The target was the flagellar protein FliT from Jeotgalibaca.

Target sequence: MDERIIRIKEMQKMTANWDGSAAQAQEVISHLKPLVVYLSTMEAVPYSPEEALLLQAIITKQQEMIAVLKVAKAEVATEMRAMNKKEALVKNYLYPRKQPTFVNHHL

Starting nanobody, numbered sequentially along the chain: EVQLVESGGGLVQAGDSLRLSCTASGRTLGNYMVAWFRQAPGKEREFVSVIIPVVGTTDYADSVRGRFSISADSAKNTVYLQMNSLKPEDTAVYYCAVDPNLLLLGYDKEDRYDHWGQGTQVTVSS

Predicted structure:
Amino acid sequence: MDERIIRIKEMQKMTANWDGSAAQAQEVISHLKPLVVYLSTMEAVPYSPEEALLLQAIITKQQEMIAVLKVAKAEVATEMRAMNKKEALVKNYLYPRKQPTFVNHHL
Amino acid sequence: EVQLVESGGGLVQAGDSLRLSCTASGRTLGNYMVAWFRQAPGKEREFVSVIIPVVGTTDYADSVRGRFSISADSAKNTVYLQMNSLKPEDTAVYYCAVDPNLLLLGYDKEDRYDHWGQGTQVTVSS
């Protein structure tokens, strides 16, 4: 069996097992990255119809996970702005000013 | 290893159409994510459109959605950008770029792409 299709099936199973949560979406995408990179180093033979169907399922799941992450990041950004306002009041008395770094909102 | 050549640019009037081509050699575009970017004089390079040929997934910048259409012809190893209803604001050098990683996160970011064509000039006069 071609090692490339075995890798693609592993990726499909990983994305299919996503529970729908933003926390797991971030985890799944982080584990998906090295598999996608490894796939790109393999021999550049055109994808077969079977591989294309599996890749379509993987890409559809990526779209769904990114959509959930965007909603979750918008909610976190709102909470961080509120928390930063409260934290600024506390830091005036106790610590050098330090704000949580807002992570990449274009996820 | 992969080489990209853009073509089809030119000088046109507002309202006209053009079709840009991005032809690859050395590798099949069917294994890549393929994007168009553009750069107007004095501005940063901006995302225009992307296609994932193996599955047919496409996306567009809001500024061109409904006017531009991206497609692929695997037999010619070529991606096309059909540009309709052109405006003077579309004046730019248009670049195609490829990424073999089929990870969707960040496909509209120029830093994602390591392989670029030389560009083709599009000029739209009013």

Every structure here was computed, and every verdict on binding came from a prediction of the interface, with nothing measured.

The first step was V54R+N101T. In the binder's CDR2, Val54 had rested against the target's Tyr47, Ala52 and Leu55, while Asn101 in CDR3 had touched the target's Val36 and Val37 and hydrogen-bonded to Ser40. The variant was a much poorer predicted binder than the starting design, which remained the reference. No reliable pose emerged. A long, charged arginine probably suited that largely nonpolar patch badly, though the threonine may also have contributed.

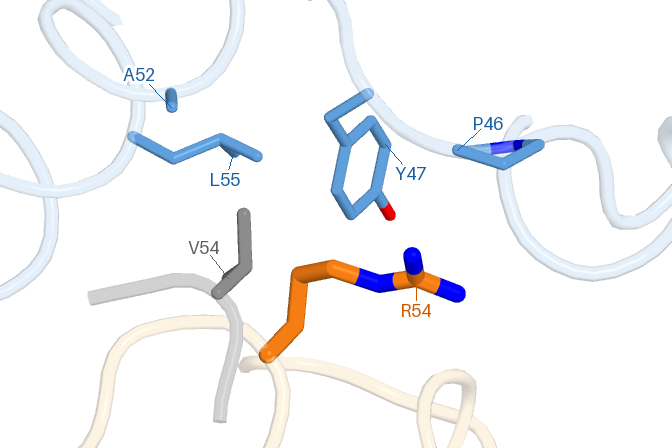
V54R beside the target's Tyr47, Ala52 and Leu55, with the old side chain gray, the new one orange and target residues blue. The close-ups each come from a single predicted structure, whose polar contacts are dashed; only those that persist from model to model count as bonds in the text.

Next came N31W+L103E. Asn31 in CDR1 had hydrogen-bonded to the backbone of the target's Val45 and leaned on Tyr47, and the binder's Leu103 had lain against the target's Leu32 and Lys33. This too was a far poorer predicted binder, and it could not be placed with confidence. Either the bulk of tryptophan or a carboxylate beside a target leucine could have been responsible.

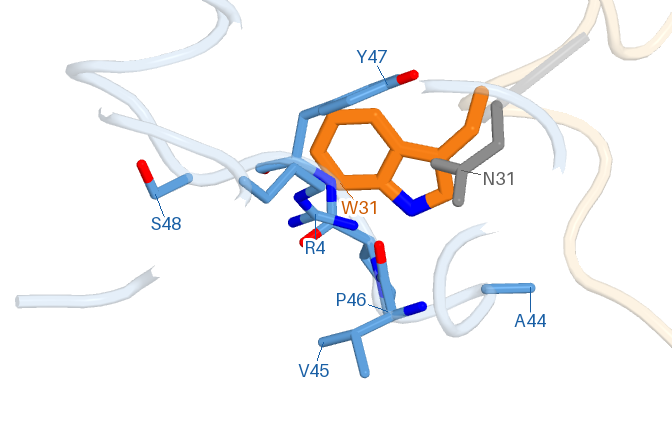
N31W laid onto the earlier pose, near the target's Val45, Pro46 and Tyr47.

R27W+L105Y replaced an arginine that grazed the target's Ala44 and a leucine that packed against its Ile66. A poorer predicted binder resulted. Trp27 found no lasting partner, and Tyr105 only brushed Ile66. The binder's Asn31 gained a bond to the target's Tyr47 backbone, but Asn101 lost the target's Val37. The larger rings apparently offered no useful packing in return for what they displaced.

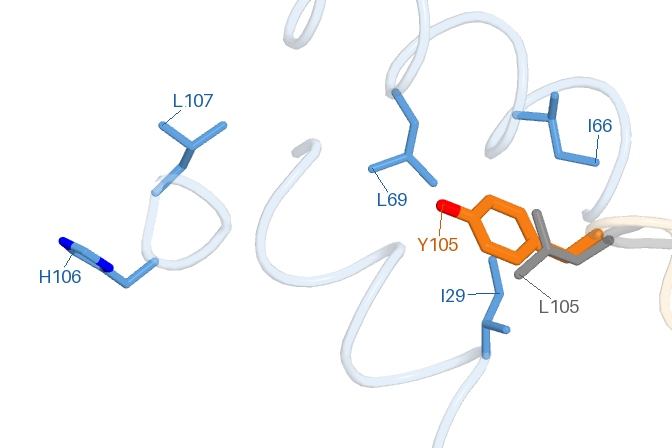
L105Y near the target's Ile66 and Leu69.

In V55A+L103F, the binder's Val55 had covered the target's Leu55, Gln56 and Ile59, and Leu103 had met the target's Leu32 and Lys33. The pair made a better predicted binder and became the reference. Ala55 kept Gln56 and Ile59, while Phe103 reached the target's Ile29, Lys33 and Val36. A broad nonpolar ring plausibly suited these helical side chains, although its effect could not be separated from that of the alanine.

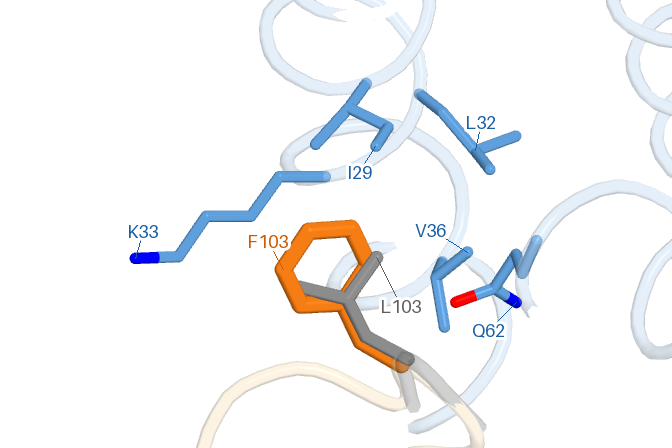
L103F among the target's Ile29, Leu32, Lys33 and Val36.

G30N+L104E followed. Gly30 had scarcely reached the target's Tyr47, whereas Leu104 had packed against the target's Ile59, Gln62, Gln63 and Ile66, with its backbone bonded to Gln62. This was a better predicted binder again, and both replacements were carried forward. Asn30 remained marginal and Glu104 made no steady contact, so the new side chains did not explain the gain. Elsewhere, the binder's Arg27 formed a salt bridge with the target's Glu43, and Asn31 also packed against that glutamate. A resettling of the loops may have outweighed the lost leucine contacts.

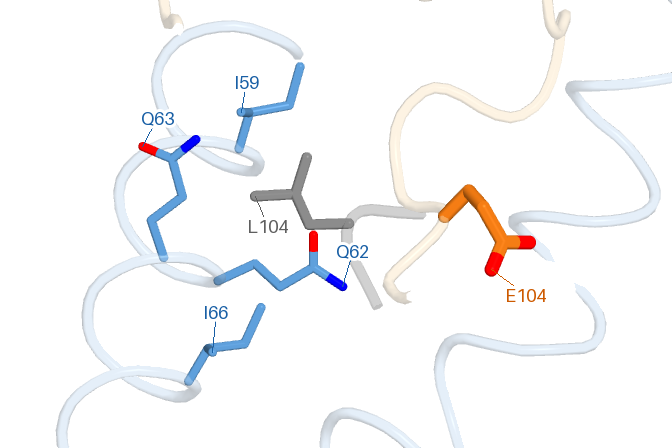
L104E beside the target's Ile59, Gln62, Gln63 and Ile66.

The next step was A55P+F103Y. Ala55 had sat on the target's Gln56 and Ile59, and Phe103 by now lay among the target's Met11, Val36, Leu55, Ile58, Ile59 and Gln62. The design was a much poorer predicted binder, with no trustworthy pose. Tyrosine would have brought a hydroxyl into mostly nonpolar surroundings, and proline could have strained the CDR2 backbone.

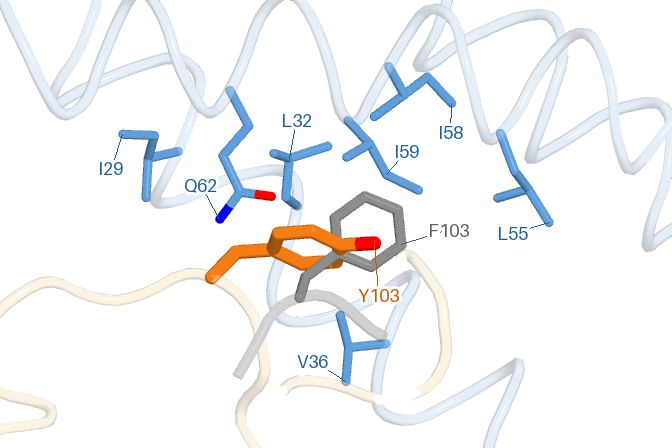
F103Y amid the target's Val36, Leu55, Ile58, Ile59 and Gln62.

R27K+N30L altered CDR1, where Arg27 had packed on the target's Glu43 and Ala44 while making its salt bridge, and Asn30 had skimmed the target's Tyr47. The outcome was a far poorer predicted binder. Lys27 retained the salt bridge but lost the packing, and Leu30 held no steady contact. Keeping the charge was not enough in this pair, perhaps because arginine's flat end mattered or because leucine disturbed the loop.

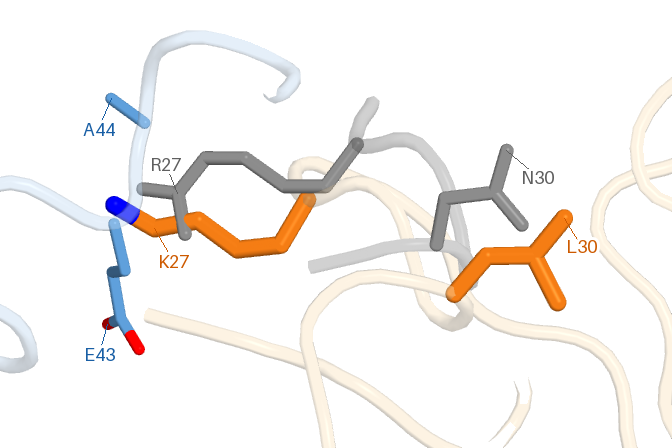
R27K and N30L, with the target's Glu43 and Ala44.

P100A+L102R changed two CDR3 residues: Pro100, which had rested on the target's Ser40 and Glu43, and Leu102, which had touched its Ile59. It gave a much poorer predicted binder, for which no convincing complex was found. Removing proline may have loosened the loop, and arginine would have placed a charge beside a hydrophobic stretch of helix.

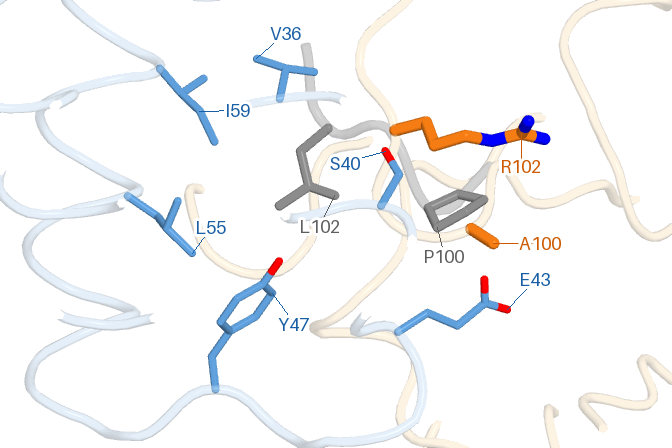
P100A and L102R laid onto the earlier pose, near the target's Ser40, Glu43 and Ile59.

Then came Y32F+N101V. The binder's Tyr32 had both packed against and hydrogen-bonded to the target's Glu43, and Asn101 had only lightly met the target's Val36 and Ser40. The variant was a substantially poorer predicted binder, and its pose moved. Phe32 kept the packing without the bond, and Val101 packed on Val36, while the binder's Leu102 lost the target's Ile59 and Phe103 lost the target's Leu55. The missing hydroxyl was a plausible cause, though it was not tested alone.

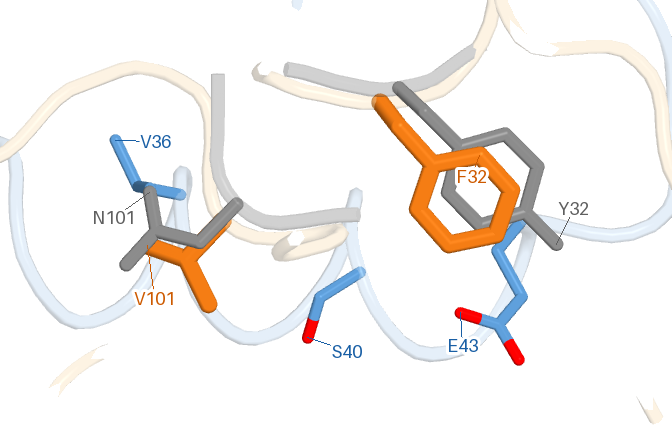
Y32F and N101V, with the target's Val36, Ser40 and Glu43.

T57G+P100G removed a threonine that had contacted the target's Gln63 and the proline lying on its Ser40 and Glu43. This was a poorer predicted binder than the reference. Gly57 had no stable contact, Gly100 barely reached the proline's partners, and the binder's Arg27 and Leu102 lost packing too. Two glycines probably cost both contact surface and loop rigidity.

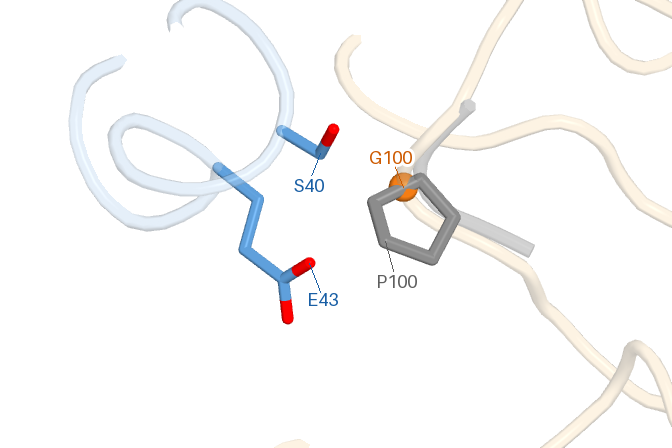
P100G beside the target's Ser40 and Glu43.

R27H+L105I revisited the arginine on the target's Glu43 and Ala44 and the leucine on its Ile66. The result was about as good a predicted binder as the reference, which was retained. His27 packed on both target residues without a salt bridge, and Ile105 still covered Ile66. Set beside the lysine variant, this suggested that packing at position 27 might count for more than charge, although the accompanying replacements differed.

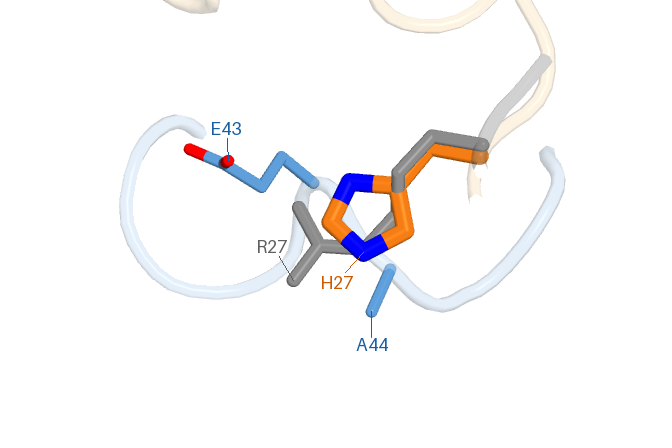
R27H against the target's Glu43 and Ala44.

In Y32N+T57K+L102I, the binder's Tyr32 had been bonded to and packed on the target's Glu43, Thr57 had touched the target's Gln63, and Leu102 its Ile59. Together they made a far poorer predicted binder, with a shifted pose. Asn32 still bonded to Glu43 but no longer packed on it, Lys57 lay on Ile59, and Ile102 reached the target's Leu55 and Ile59. Contacts were traded elsewhere as well, so blame was hard to assign, but a hydrogen bond from position 32 did not suffice to hold the arrangement.

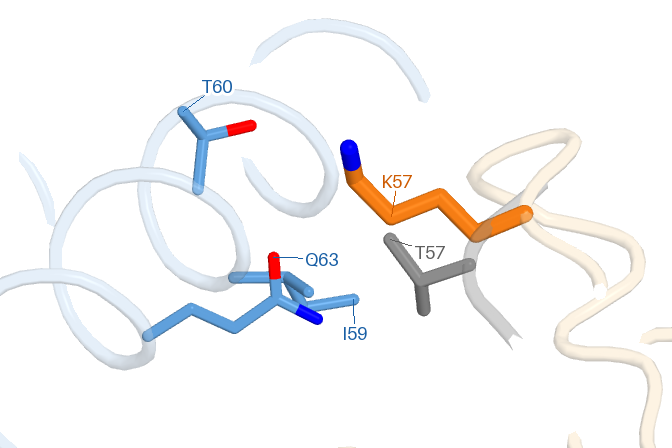
T57K near the target's Ile59, Thr60 and Gln63.

A55D+D99T+D114T involved the alanine on the target's Gln56 and Ile59 and two CDR3 aspartates with no steady target contact. It proved a better predicted binder and took over as the reference. Asp55 kept the alanine's partners, and neither threonine engaged the target steadily. The binder's Asn101 settled onto the target's Val36, and Phe103 picked up the target's Leu32 while leaving Met11; Asn31 and Leu102 each lost some packing. The benefit may have been indirect, through the shape or charge of CDR3, and no single replacement could be credited.

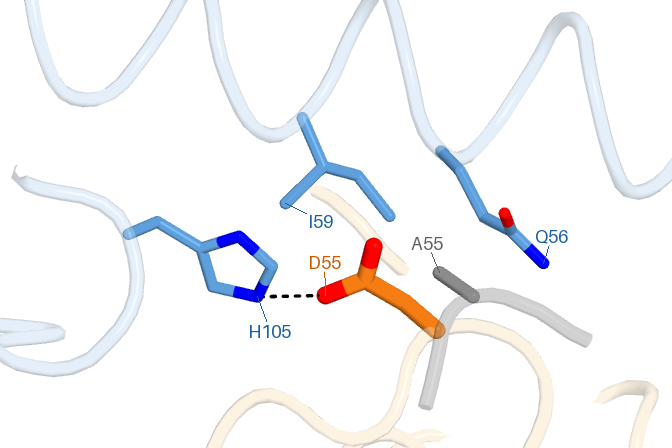
A55D beside the target's Gln56 and Ile59.

V54T+L102M came next. Val54 had packed on the target's Ala52, with a backbone bond to Gln56, and Leu102 had made glancing contact with the target's Tyr47, Leu55 and Ile59. A much poorer predicted binder emerged, in an altered pose. Thr54 only grazed Ala52 and Gln56, while Met102 packed on Tyr47. As with the earlier arginine, polarity at position 54 may have been unwelcome, though methionine could equally have moved CDR3.

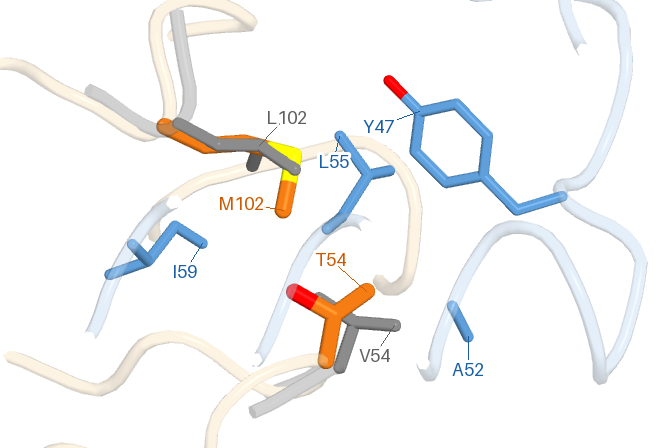
V54T and L102M, with the target's Tyr47, Ala52, Leu55 and Ile59.

In D55A+F103A, Asp55 had lain on the target's Gln56 and Ile59. Phe103 had been surrounded by the target's Leu32, Val36, Leu55, Ile58, Ile59 and Gln62, with a backbone bond to the last. The variant was a poorer predicted binder, and the pose shifted. Ala55 preserved its contacts, but Ala103 kept only Val36 and the backbone bond, and the binder's Val54 lost its bond to Gln56. Emptying the ring's hydrophobic site seemed the likelier cause, although the reversal at position 55 could have added to it.

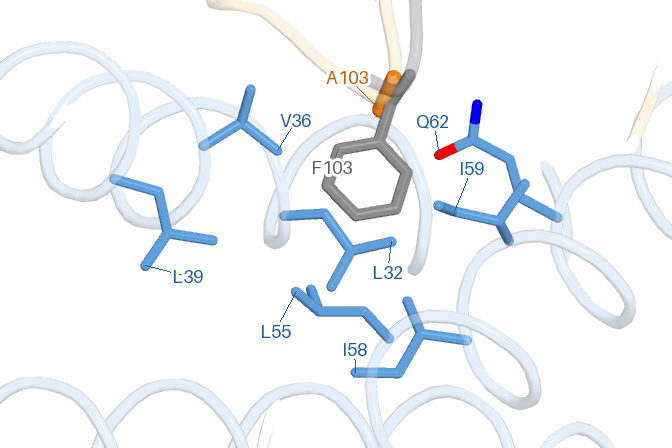
F103A among the target's Leu32, Val36, Leu55, Ile58, Ile59 and Gln62.

R27Q+G56L+F103Y replaced the arginine paired with the target's Glu43, a CDR2 glycine without steady contacts, and the same enclosed phenylalanine. It was a far poorer predicted binder, and its placement was uncertain. The tyrosine hydroxyl was again a suspect, but leucine might also have distorted a turn that relied on glycine, and glutamine could not form the salt bridge.

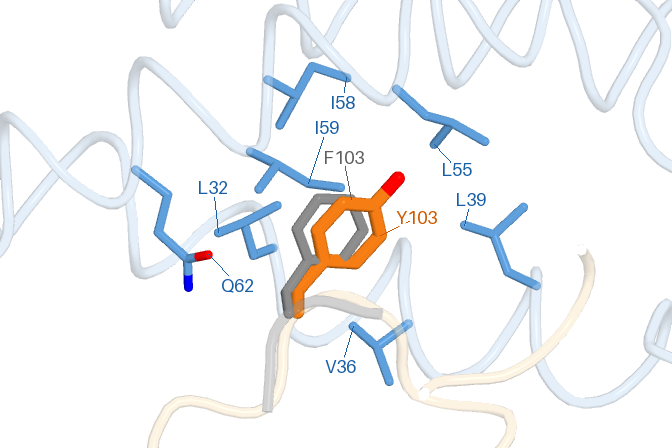
F103Y laid onto the earlier pose, among the target's Leu32, Val36, Leu55 and Ile58.

Y32Q+D59W exchanged the tyrosine bonded to the target's Glu43 and the binder's Asp59, which had no lasting target contact. This yielded a much poorer predicted binder whose pose had moved. Gln32 lost hold of the target, Trp59 merely brushed the target's Gln63, and the binder's Arg27 and Phe103 each gave up a contact. Every variant lacking Tyr32 had shifted and fared badly, which suggested that its ring and hydroxyl together helped position the binder.

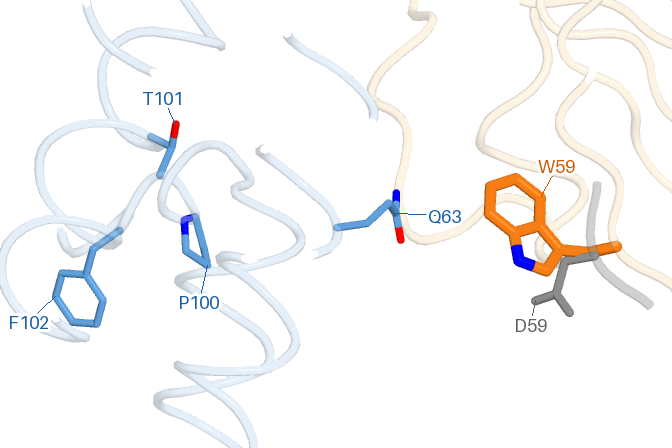
D59W near the target's Gln63, Pro100, Thr101 and Phe102.

In I52S+F103Y, the binder's Ile52 had packed on the target's Ile59, and Phe103 had filled its site between the target's helices. The design was a far poorer predicted binder and had no dependable pose. Serine would have removed a hydrophobic contact. Still, all three variants carrying Tyr103 had lost their pose despite different companion replacements, pointing toward the hydroxyl without isolating it.

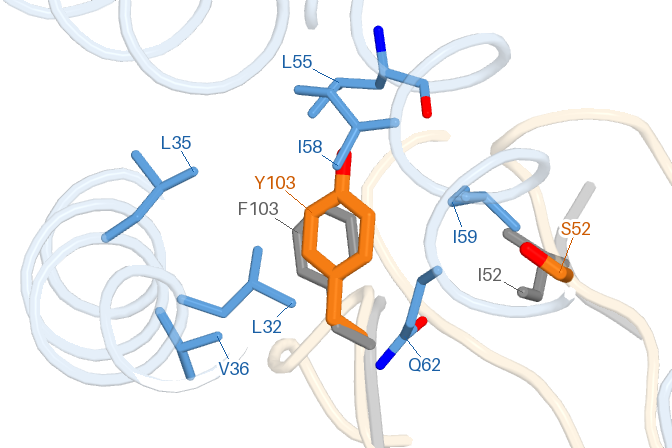
I52S and F103Y laid onto the earlier pose, near the target's Leu32, Val36, Leu55 and Ile59.

The best design overall was the one produced by A55D+D99T+D114T. Relative to the start it carried G30N+V55D+D99T+L103F+L104E+D114T, and it was a far better predicted binder, with a confidently modelled interface.

Final sequence: EVQLVESGGGLVQAGDSLRLSCTASGRTLNNYMVAWFRQAPGKEREFVSVIIPVDGTTDYADSVRGRFSISADSAKNTVYLQMNSLKPEDTAVYYCAVTPNLFELGYDKEDRYTHWGQGTQVTVSS

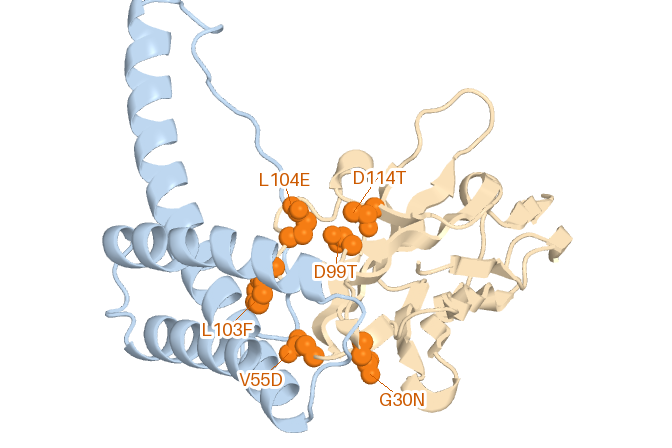
The final complex, with the target pale blue, the binder pale orange and side chains that differ from the start as orange spheres.

The predictions favored a binder that held two neighboring regions of FliT. On the helices, they favored phenylalanine at binder position 103, amid the target's Leu32, Val36, Leu55, Ile58, Ile59 and Gln62. Around it, aliphatic side chains served well: Ile52 on the target's Ile59, Val54 on its Ala52, and leucine or isoleucine at 105 on its Ile66. Position 55 accommodated alanine or aspartate, and 104 did not need to be hydrophobic. At the target loop from Glu43 to Tyr47, the favored binder residues were Tyr32 for both packing and hydrogen bonding, arginine or histidine at 27, Thr28 against the target's Pro46, and Asn31 bonding to the target backbone. Pro100 and Asn101 linked the two regions along the target's Ser40 and Val36.

The predictions argued against tyrosine, glutamate or alanine at binder position 103, polar side chains at 52 or 54, bulky aromatics at 27, 31 or 105, and replacing Tyr32, Pro100, Asn101 or Leu102. Because every step combined replacements, each of these preferences remained an inference.